User: The target is a YlxR domain-containing protein from Actinomycetes.

Target sequence: MRTCVGCRSRAVKSELLRVVAGGAGAERALVPDLDGRLPGRGAYLHPSQGCLDQAERRRAFSRALRAEGPLDDLELRRWLAEHEDRPGRPQRPAGTDEGDTT

Starting minibinder: PKLQKLKVEAKGKTFVFSAYYDEKNQEFTIKDKDLFNSDGYYPVSLAAAKEKDGTFDAYYLIVRNKKTGKRELYTSSDGIKLTVLQ

Modelled complex:
């Protein structure tokens, strides 16, 4: 279980995107860590524009990643727009009477 | 740190550059990015895991478009192929 830095809700880790501060100097950027293996501090975010907007308004990434200075989220925002159908969708609730369709 | 010549392919683009690998941060410090760059893009940041056999699995590549000045982010889900050329 992890807390989304945007909406502040707890969710299973598989539903959240780990984000780290990548790059160096003037080329620092927020980047997704799809395998969870990038070193350093991470923050978790629902992979949605809404949660990214909330995180930006709260400056949550700078605080959670303990980054000096502002971090540009434009690349992450564009990445989310291109991949929002690729991250896992919420699973259907476990049910006993769904039948055998789909 | 050991200077390595790298070929990186992603999103139909190819880049060849020299870089030092920073094991602590799992990032390359790019030194000579003008060896080959596709279509007016150039690499600005590359992170990768170093494997035991000396190969690298890329985490992400950030490139910049010279014409627009905008950066693009590619991740392992986009299919980044990283080859050490010497």
């Amino acid at each position: 279980m992890r807390t989304c830095v945007g909406c502040r809700s707890r969710a299973v880790k598989s539903e959240l995107l780990r984000v780290v501060a990548g790059g160096a100097g003037a080329e620092r950027a927020l980047v997704p860590d799809l395998d969870g293996r990038l070193p350093g501090r991470g923050a978790y975010l629902h992979p949605s524009q809404g949660c990214l907007d909330q995180a930006e308004r709260r400056r949550a990434f700078s605080r959670a990643l303990r980054a000096e200075g502002p971090l540009d989220d434009l690349e992450l925002r564009r990445w989310l727009a291109e991949h929002e159908d690729r991250p896992g969708r919420p699973q259907r609730p476990a049910g006993t009477d769904e039948g055998d369709t789909t | 740190p050991k200077l390595q010549k790298l070929k990186v392919e992603a999103k139909g683009k190819t880049f060849v550059f020299s870089a030092y690998y920073d094991e602590k941060n799992q990032e390359f410090t790019i030194k000579d990015k003008d060896l080959f760059n596709s279509d007016g893009y150039y690499p600005v940041s590359l992170a990768a895991a170093k494997e035991k056999d000396g190969t690298f699995d890329a985490y992400y590549l950030i490139v910049r478009n010279k014409k627009t000045g905008k950066r693009e982010l590619y991740t392992s889900s986009d299919g980044i192929k990283l080859t050490v050329l010497q």

Expert: All structures and binding outcomes here are predicted rather than measured.

User: The first trial mutates the binder with Tyr59Met + Arg64Asp + Ser77Leu + Asp78Leu. On the target, the old residues respectively touch Arg37 and Leu38; pair with Glu27; graze Leu34, Trp79 and His83; and hydrogen-bond to His83. Is binding lower or higher afterward?

Expert: Much lower, by prediction, and no reliable complex emerges. Reversing the charge facing target Glu27 and removing a hydrogen bond may both contribute. The starting design remains the incumbent, the best so far, on which each trial builds.

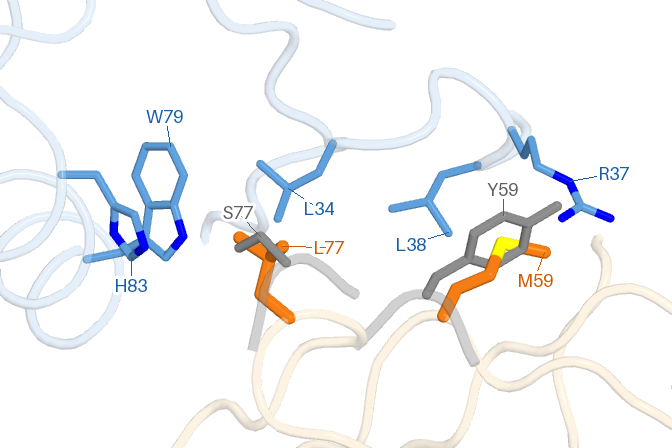
Tyr59Met and Ser77Leu are shown with old side chains gray, new ones orange, and target Leu34, Arg37, Leu38, Trp79 and His83 blue. Throughout, dashed lines are the polar contacts of just the one model drawn; the text follows the consensus of the predictions, so the two can differ.

User: Does Glu27Gln + Tyr42Val + Phe56Tyr + Ser76Glu favour or disfavour binding? Binder Glu27 hydrogen-bonds to the target's Gly23 backbone, Ser76 grazes target Leu34 and Asp35, and the other two lack stable contacts.

Expert: It strongly disfavours predicted binding, leaving the binder's placement uncertain. Glu76 might be repelled by target Asp35, though the other mutations could also matter.

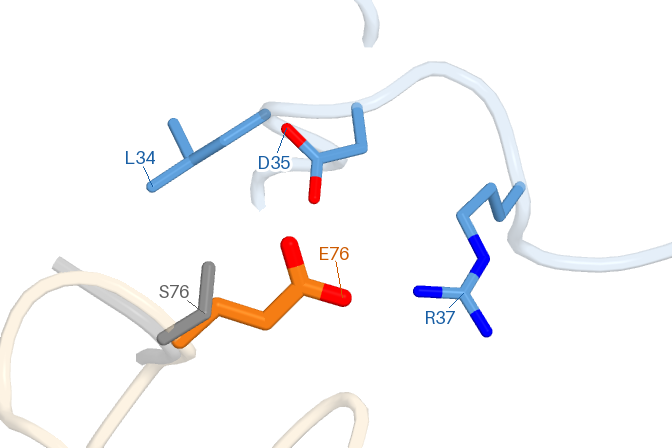
Ser76Glu is shown beside target Leu34, Asp35 and Arg37.

User: Should Lys11Arg + Val44Met + Arg71Lys + Asp78Leu be avoided? Lys11, Val44 and Asp78 meet target Glu82, Glu27 and His83, respectively. Arg71 hydrogen-bonds to the target backbone at Glu27 and Arg28 and forms salt bridges with target Glu27, Asp72 and Glu75.

Expert: Yes, predicted binding drops sharply, with no dependable bound structure. Lysine keeps the charge at 71, but probably cannot reproduce the network of arginine's broad guanidinium group.

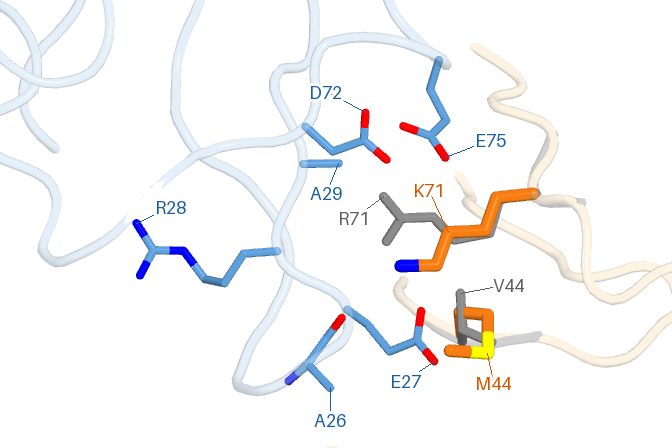
Arg71Lys and Val44Met are overlaid on the earlier pose, near target Glu27, Arg28, Asp72 and Glu75.

User: Verdict on Ala49Val + Tyr59Leu? Ala49 has no lasting contact, while Tyr59 rests against target Arg37 and Leu38.

Expert: Predicted to be beneficial, so this becomes the incumbent. Val49 reaches target Arg37, and Leu59 keeps tyrosine's partners while adding target Asp35. Binder Glu51 and Asp57 also gain salt bridges to Arg37. Together, the two aliphatic side chains may seat that arginine better.

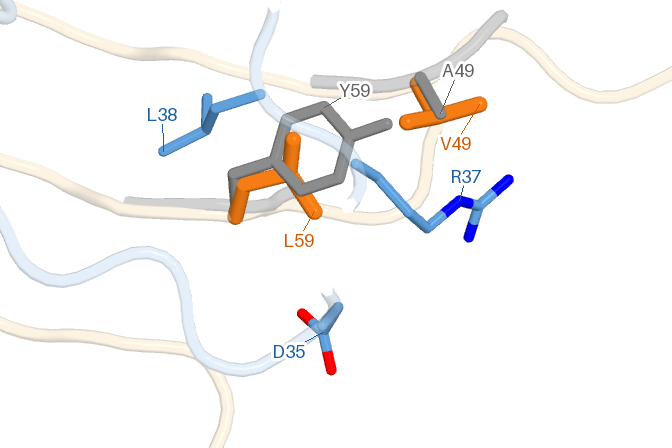
Tyr59Leu and Ala49Val are shown with target Asp35, Arg37 and Leu38.

User: Tell me whether Val44Glu + Leu73Phe improves affinity. Val44 touches target Glu27, and Leu73 sits against target Val31, Pro32, Glu75 and Trp79.

Expert: No, predicted affinity drops steeply. Glu44 makes no stable contact, Phe73 loses target Trp79, and binder Arg71 loses its salt bridge to target Glu27. Charge repulsion at 44 and excess bulk at 73 are both plausible causes.

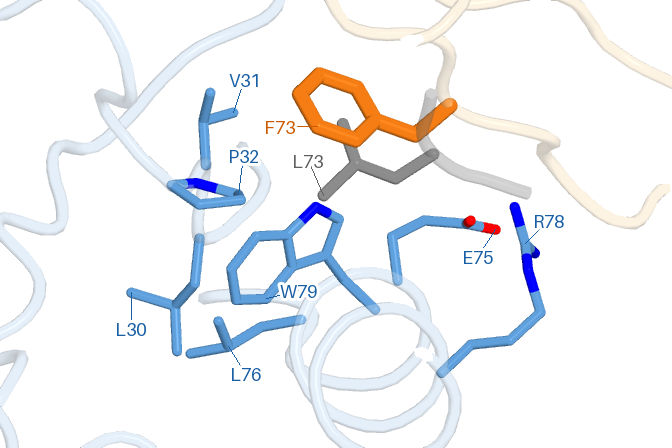
Leu73Phe is shown among target Val31, Pro32, Glu75 and Trp79.

User: Is binding lower or higher after Asp57Phe + Tyr60Phe? Asp57 pairs with target Arg37, while Tyr60 touches target Val31 and Leu38 and hydrogen-bonds to the Gly23 backbone.

Expert: Higher, as modelled, and both mutations join the incumbent. Phe57 lies against target Asp35, and Phe60 against target Gly22, Val31 and Leu38. Better packing may outweigh the two polar interactions given up.

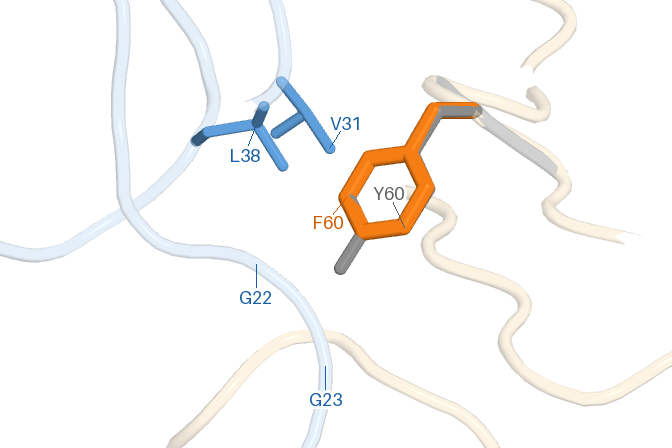
Tyr60Phe is shown near target Gly22, Gly23, Val31 and Leu38, with the old binder overlaid on the new pose.

User: Comment on whether Asn25Leu + Thr75Val favours or disfavours binding. Asn25 skims target Pro39. Thr75 contacts target Pro32, Leu34 and Trp79, hydrogen-bonding to the last.

Expert: It disfavours predicted binding. Leu25 stays peripheral, while Val75 keeps threonine's neighbours without the hydrogen bond, and binder Leu73 loses touch with target Trp79. Valine is close to threonine in shape, so the missing hydroxyl is the likeliest cause.

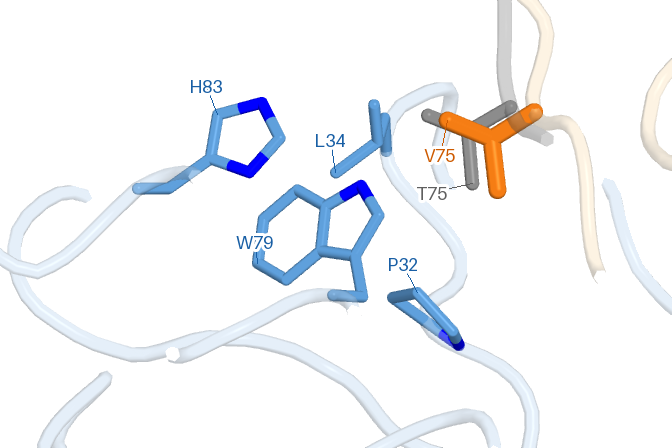
Thr75Val is shown with target Pro32, Leu34, Trp79 and His83.

User: Should Gln26Arg + Val49Ile + Phe57Asp + Lys70Glu be avoided? Gln26 touches target Pro39 and hydrogen-bonds to the Arg37 backbone. Val49 and Phe57 contact target Arg37 and Asp35, respectively, and Lys70 lies near the like-charged target Arg78.

Expert: Not necessarily; it is predicted to be about neutral, and the incumbent stays. Arg26 and Ile49 preserve the contacts, Asp57 has no stable partner, and Glu70 forms a salt bridge with target Arg78. The gain and loss may cancel.

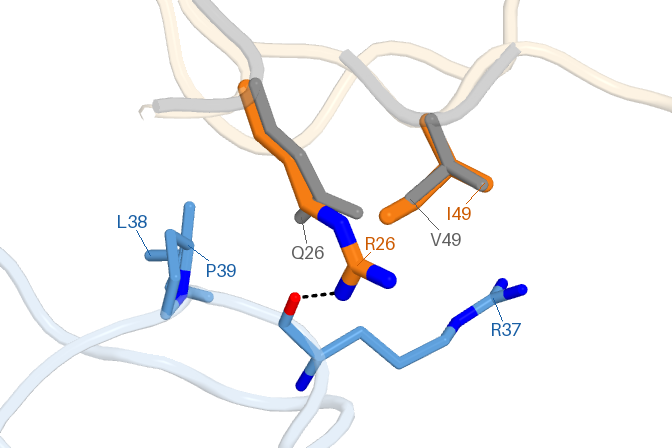
Gln26Arg and Val49Ile are shown beside target Arg37, Leu38 and Pro39.

User: Verdict on Lys11His + Val44Arg + Leu59Asn + Thr75Tyr? On the target, the old residues respectively meet Glu82; Glu27; Asp35, Arg37 and Leu38; and Pro32, Leu34 and Trp79.

Expert: Highly detrimental in the prediction, which yields no trustworthy complex. Making position 59 polar and crowding position 75 with a ring could each disrupt packing.

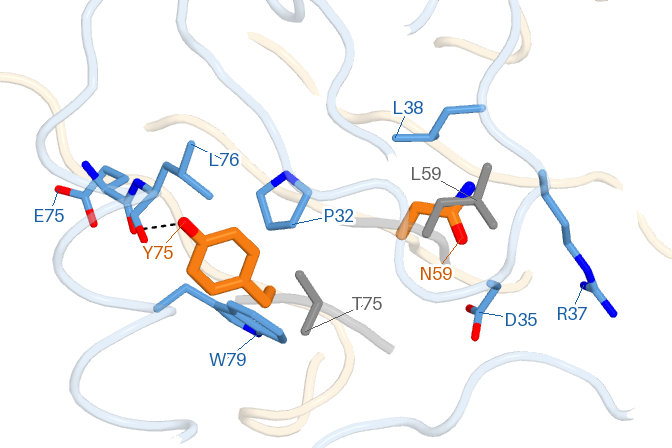
Thr75Tyr and Leu59Asn are shown with target Pro32, Asp35, Arg37, Leu38 and Trp79.

User: Does Val44Ile + Leu59Phe improve affinity? Val44 contacts target Glu27, and Leu59 contacts target Asp35, Arg37 and Leu38.

Expert: No, computed affinity falls a long way. Ile44 keeps its partner, but Phe59 loses target Asp35. Binder Val49 parts from target Arg37, and binder Gln26 and Glu27 lose their hydrogen bonds to the target backbone. The rigid ring may displace this stretch of the target, consistent with the earlier gain when leucine replaces tyrosine.

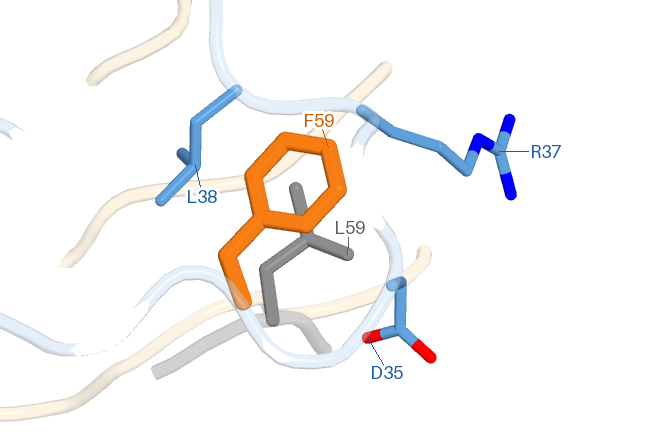
Leu59Phe is shown beside target Asp35, Arg37 and Leu38.

User: Is binding lower or higher after Val44Asn + Phe57Lys + Leu73Asn + Thr75Trp? Val44 touches target Glu27 and Phe57 target Asp35, while Leu73 and Thr75 cover the patch around target Pro32 and Trp79.

Expert: Predicted binding is far lower, and the binder has no clear placement. Three hydrophobic contacts turn polar and a small residue becomes very large, which probably spoils the fit in several places.

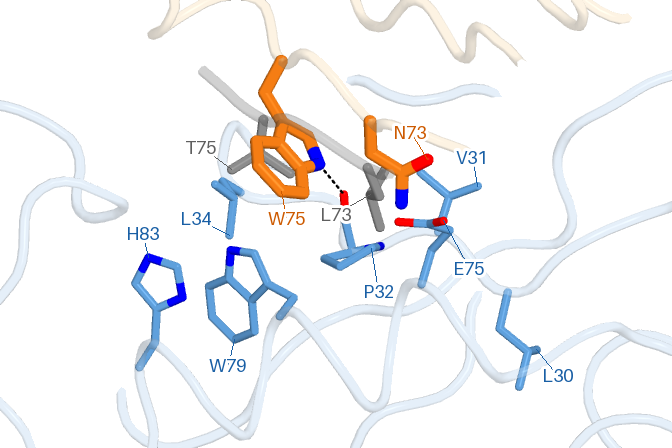
Thr75Trp and Leu73Asn are shown among target Val31, Pro32, Leu34 and Trp79.

User: Does Glu27Ile + Asp78Arg favour or disfavour binding? Binder Glu27 touches target Gly23 and hydrogen-bonds to its backbone. Asp78 hydrogen-bonds to target His83, close to the like-charged target Glu82.

Expert: It heavily disfavours modelled binding, with no reliable contacts to inspect. Although arginine might seem a good partner for target Glu82, disturbing both hydrogen bonds may cost more.

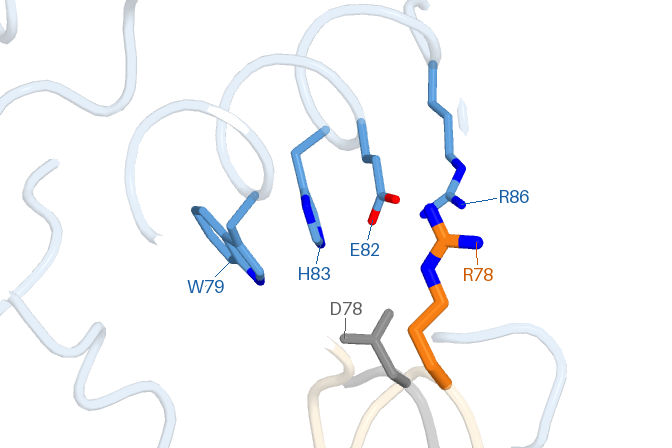
Asp78Arg is shown with target Trp79, Glu82, His83 and Arg86.

User: Should Lys2Pro + Gln26Arg be avoided? Lys2 has no regular target partner. Gln26 hydrogen-bonds to the target's Arg37 backbone and leans on its Pro39.

Expert: No, it boosts predicted binding and becomes the incumbent. Pro2 makes no stable contact, and Arg26 keeps glutamine's interactions while bringing a like charge near target Arg37. The contacts do not explain the gain.

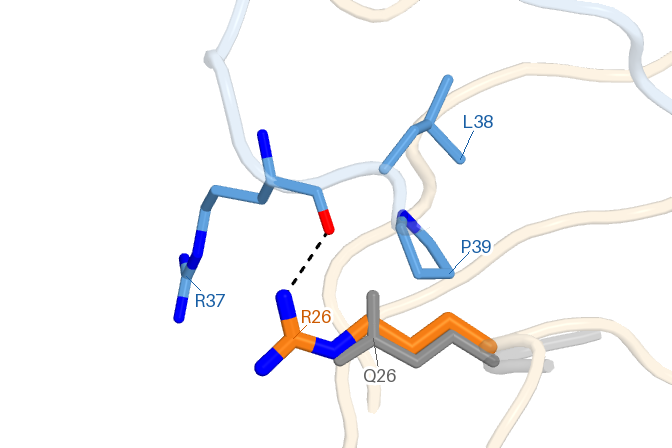
Gln26Arg is shown beside target Arg37, Leu38 and Pro39.

User: Verdict on Leu35Glu + Ser77Asn? Binder Leu35 lacks a stable contact, and Ser77 only brushes target Leu34, Trp79 and His83.

Expert: Essentially neutral by prediction, so neither is kept. Glu35 stays out of the interface, and Asn77 settles against target Leu34, apparently too little to shift the balance.

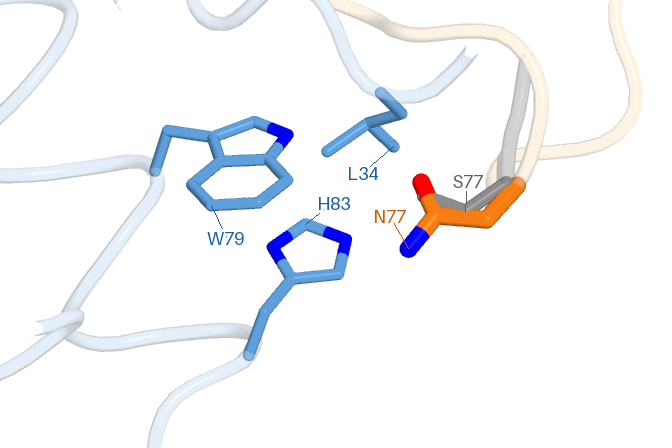
Ser77Asn is shown with target Leu34, Trp79 and His83.

User: Tell me whether Arg26Lys + Glu27Ser improves affinity. The old residues hydrogen-bond to the target backbone at Arg37 and Gly23, respectively, and Arg26 also touches target Pro39.

Expert: No, expected affinity is about steady, and the incumbent stands. Lys26 retains Pro39, but both hydrogen bonds disappear. They may be dispensable, or easing the repulsion with target Arg37 may compensate.

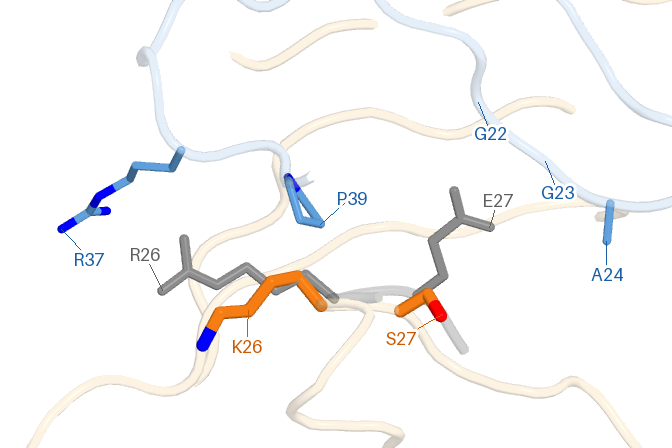
Arg26Lys and Glu27Ser are shown near target Gly23, Arg37 and Pro39.

User: Is binding lower or higher after Ser45Ala + Phe56Tyr + Leu73Ile + Ser77Asn? Ser45 grazes target Gly23 and Glu27, and Phe56 has no stable contact. Leu73 meets target Val31, Pro32, Glu75 and Trp79, while Ser77 skims target Leu34, Trp79 and His83.

Expert: Higher in the prediction, and all four enter the incumbent. Ala45 and Tyr56 make little or no contact, Ile73 keeps leucine's partners, and Asn77 engages target Leu34. Binder Ile62 now reaches target Val31, though Arg71 loses its bridge to target Asp72. Subtle repacking may be responsible, but no single mutation can take the credit.

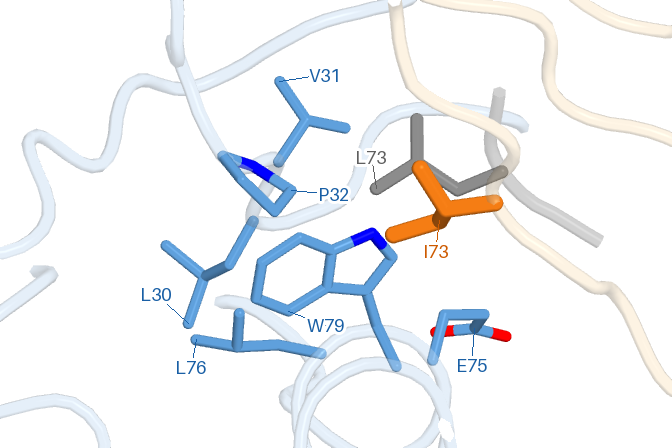
Leu73Ile is shown among target Val31, Pro32, Glu75 and Trp79.

User: Comment on whether Phe57Trp + Leu59Lys favours or disfavours binding. Both old residues touch target Asp35, and Leu59 also meets target Arg37 and Leu38.

Expert: It greatly disfavours predicted binding, and no convincing complex forms. Lysine would bring positive charge beside target Arg37, and tryptophan may be too large.

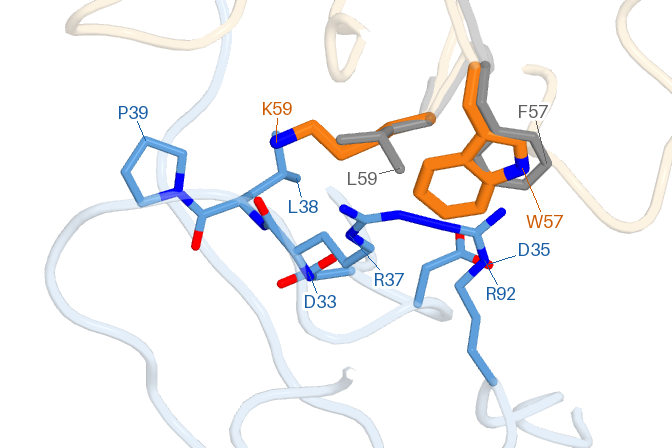
Leu59Lys and Phe57Trp are overlaid on the earlier pose, near target Asp35, Arg37 and Leu38.

User: Should Val49Arg + Thr75Tyr be avoided? Val49 rests on target Arg37. Thr75 touches target Pro32 and Leu34 and hydrogen-bonds to Trp79.

Expert: Yes, computed binding drops sharply, leaving the bound arrangement uncertain. Arg49 may repel target Arg37. Every variant with an aromatic residue at 75 also fares badly, suggesting limited room, although each carries other mutations.

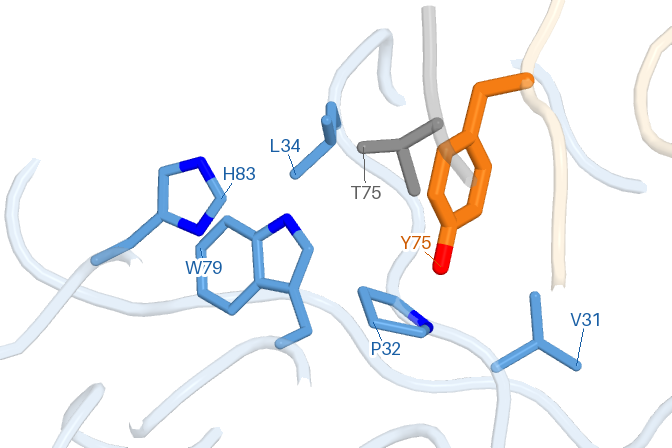
Thr75Tyr is shown with target Val31, Pro32, Leu34 and Trp79.

User: Verdict on Arg26Tyr + Phe57Asp + Phe60Tyr + Thr75Ser? On the target, the old residues respectively contact Pro39 and the Arg37 backbone; Asp35; Gly22, Val31 and Leu38; and Pro32, Leu34 and Trp79.

Expert: Detrimental, as predicted here. Tyr26 loses the backbone hydrogen bond, and Asp57 pairs with target Arg37 but sits near the like-charged Asp35. Tyr60 regains its bond to target Gly23, while Ser75 keeps the bond to target Trp79 but loses Pro32. The losses appear to outweigh the restored polar contacts.

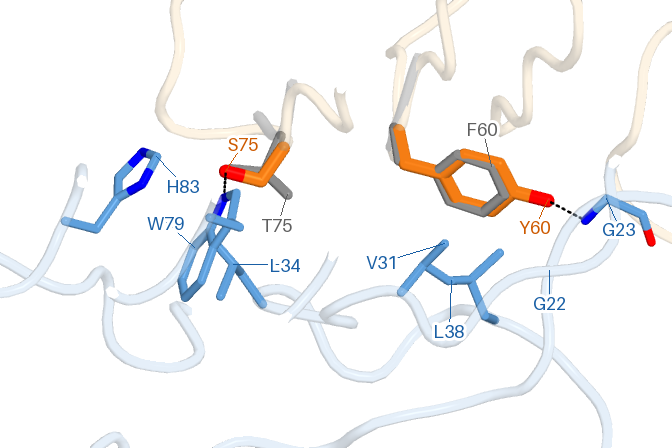
Phe60Tyr and Thr75Ser are shown with target Gly23, Val31, Leu34, Leu38 and Trp79.

User: Which design is best overall?

Expert: The incumbent, carrying Lys2Pro + Gln26Arg + Ser45Ala + Ala49Val + Phe56Tyr + Asp57Phe + Tyr59Leu + Tyr60Phe + Leu73Ile + Ser77Asn. It is predicted to bind far better than the starting design, with a confidently modelled interface.

Its sequence: PPLQKLKVEAKGKTFVFSAYYDEKNREFTIKDKDLFNSDGYYPVALAAVKEKDGTYFALFLIVRNKKTGKREIYTSNDGIKLTVLQ

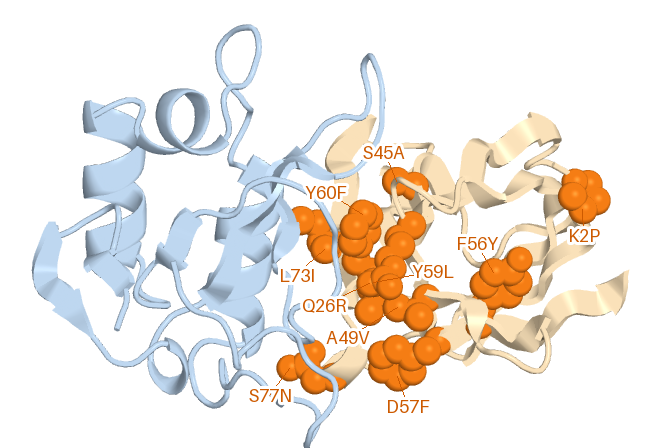
The whole final complex shows the target in pale blue and the binder in pale orange, with side chains that differ from the start as orange spheres.

User: What does this target want from a binder?

Expert: The predictions favour closely sized hydrophobic side chains along the target's stretch from Val31 to Leu38. Binder Val49, Phe57 and Leu59 cover target Asp35, Arg37 and Leu38, while binder Phe60, Ile62 and Ile73 gather around target Val31. At binder position 75 they favour threonine, which both reaches target Pro32 and hydrogen-bonds to Trp79.

Around that core, they favour keeping the polar partners: binder Arg64 and Arg71 for target Glu27, Arg71 also for target Glu75, Lys11 for target Glu82, Ser76 for target Asp35, and Asp78 for target His83. Binder positions 26 and 27 appear more tolerant.

They argue against aromatic rings at binder positions 59, 73 and 75, polar residues at 59 and 73, positive charge at 49 or 59 facing target Arg37, and negative charge at 44 or 64 facing target Glu27. Because every trial combines mutations, each of these preferences is an inference.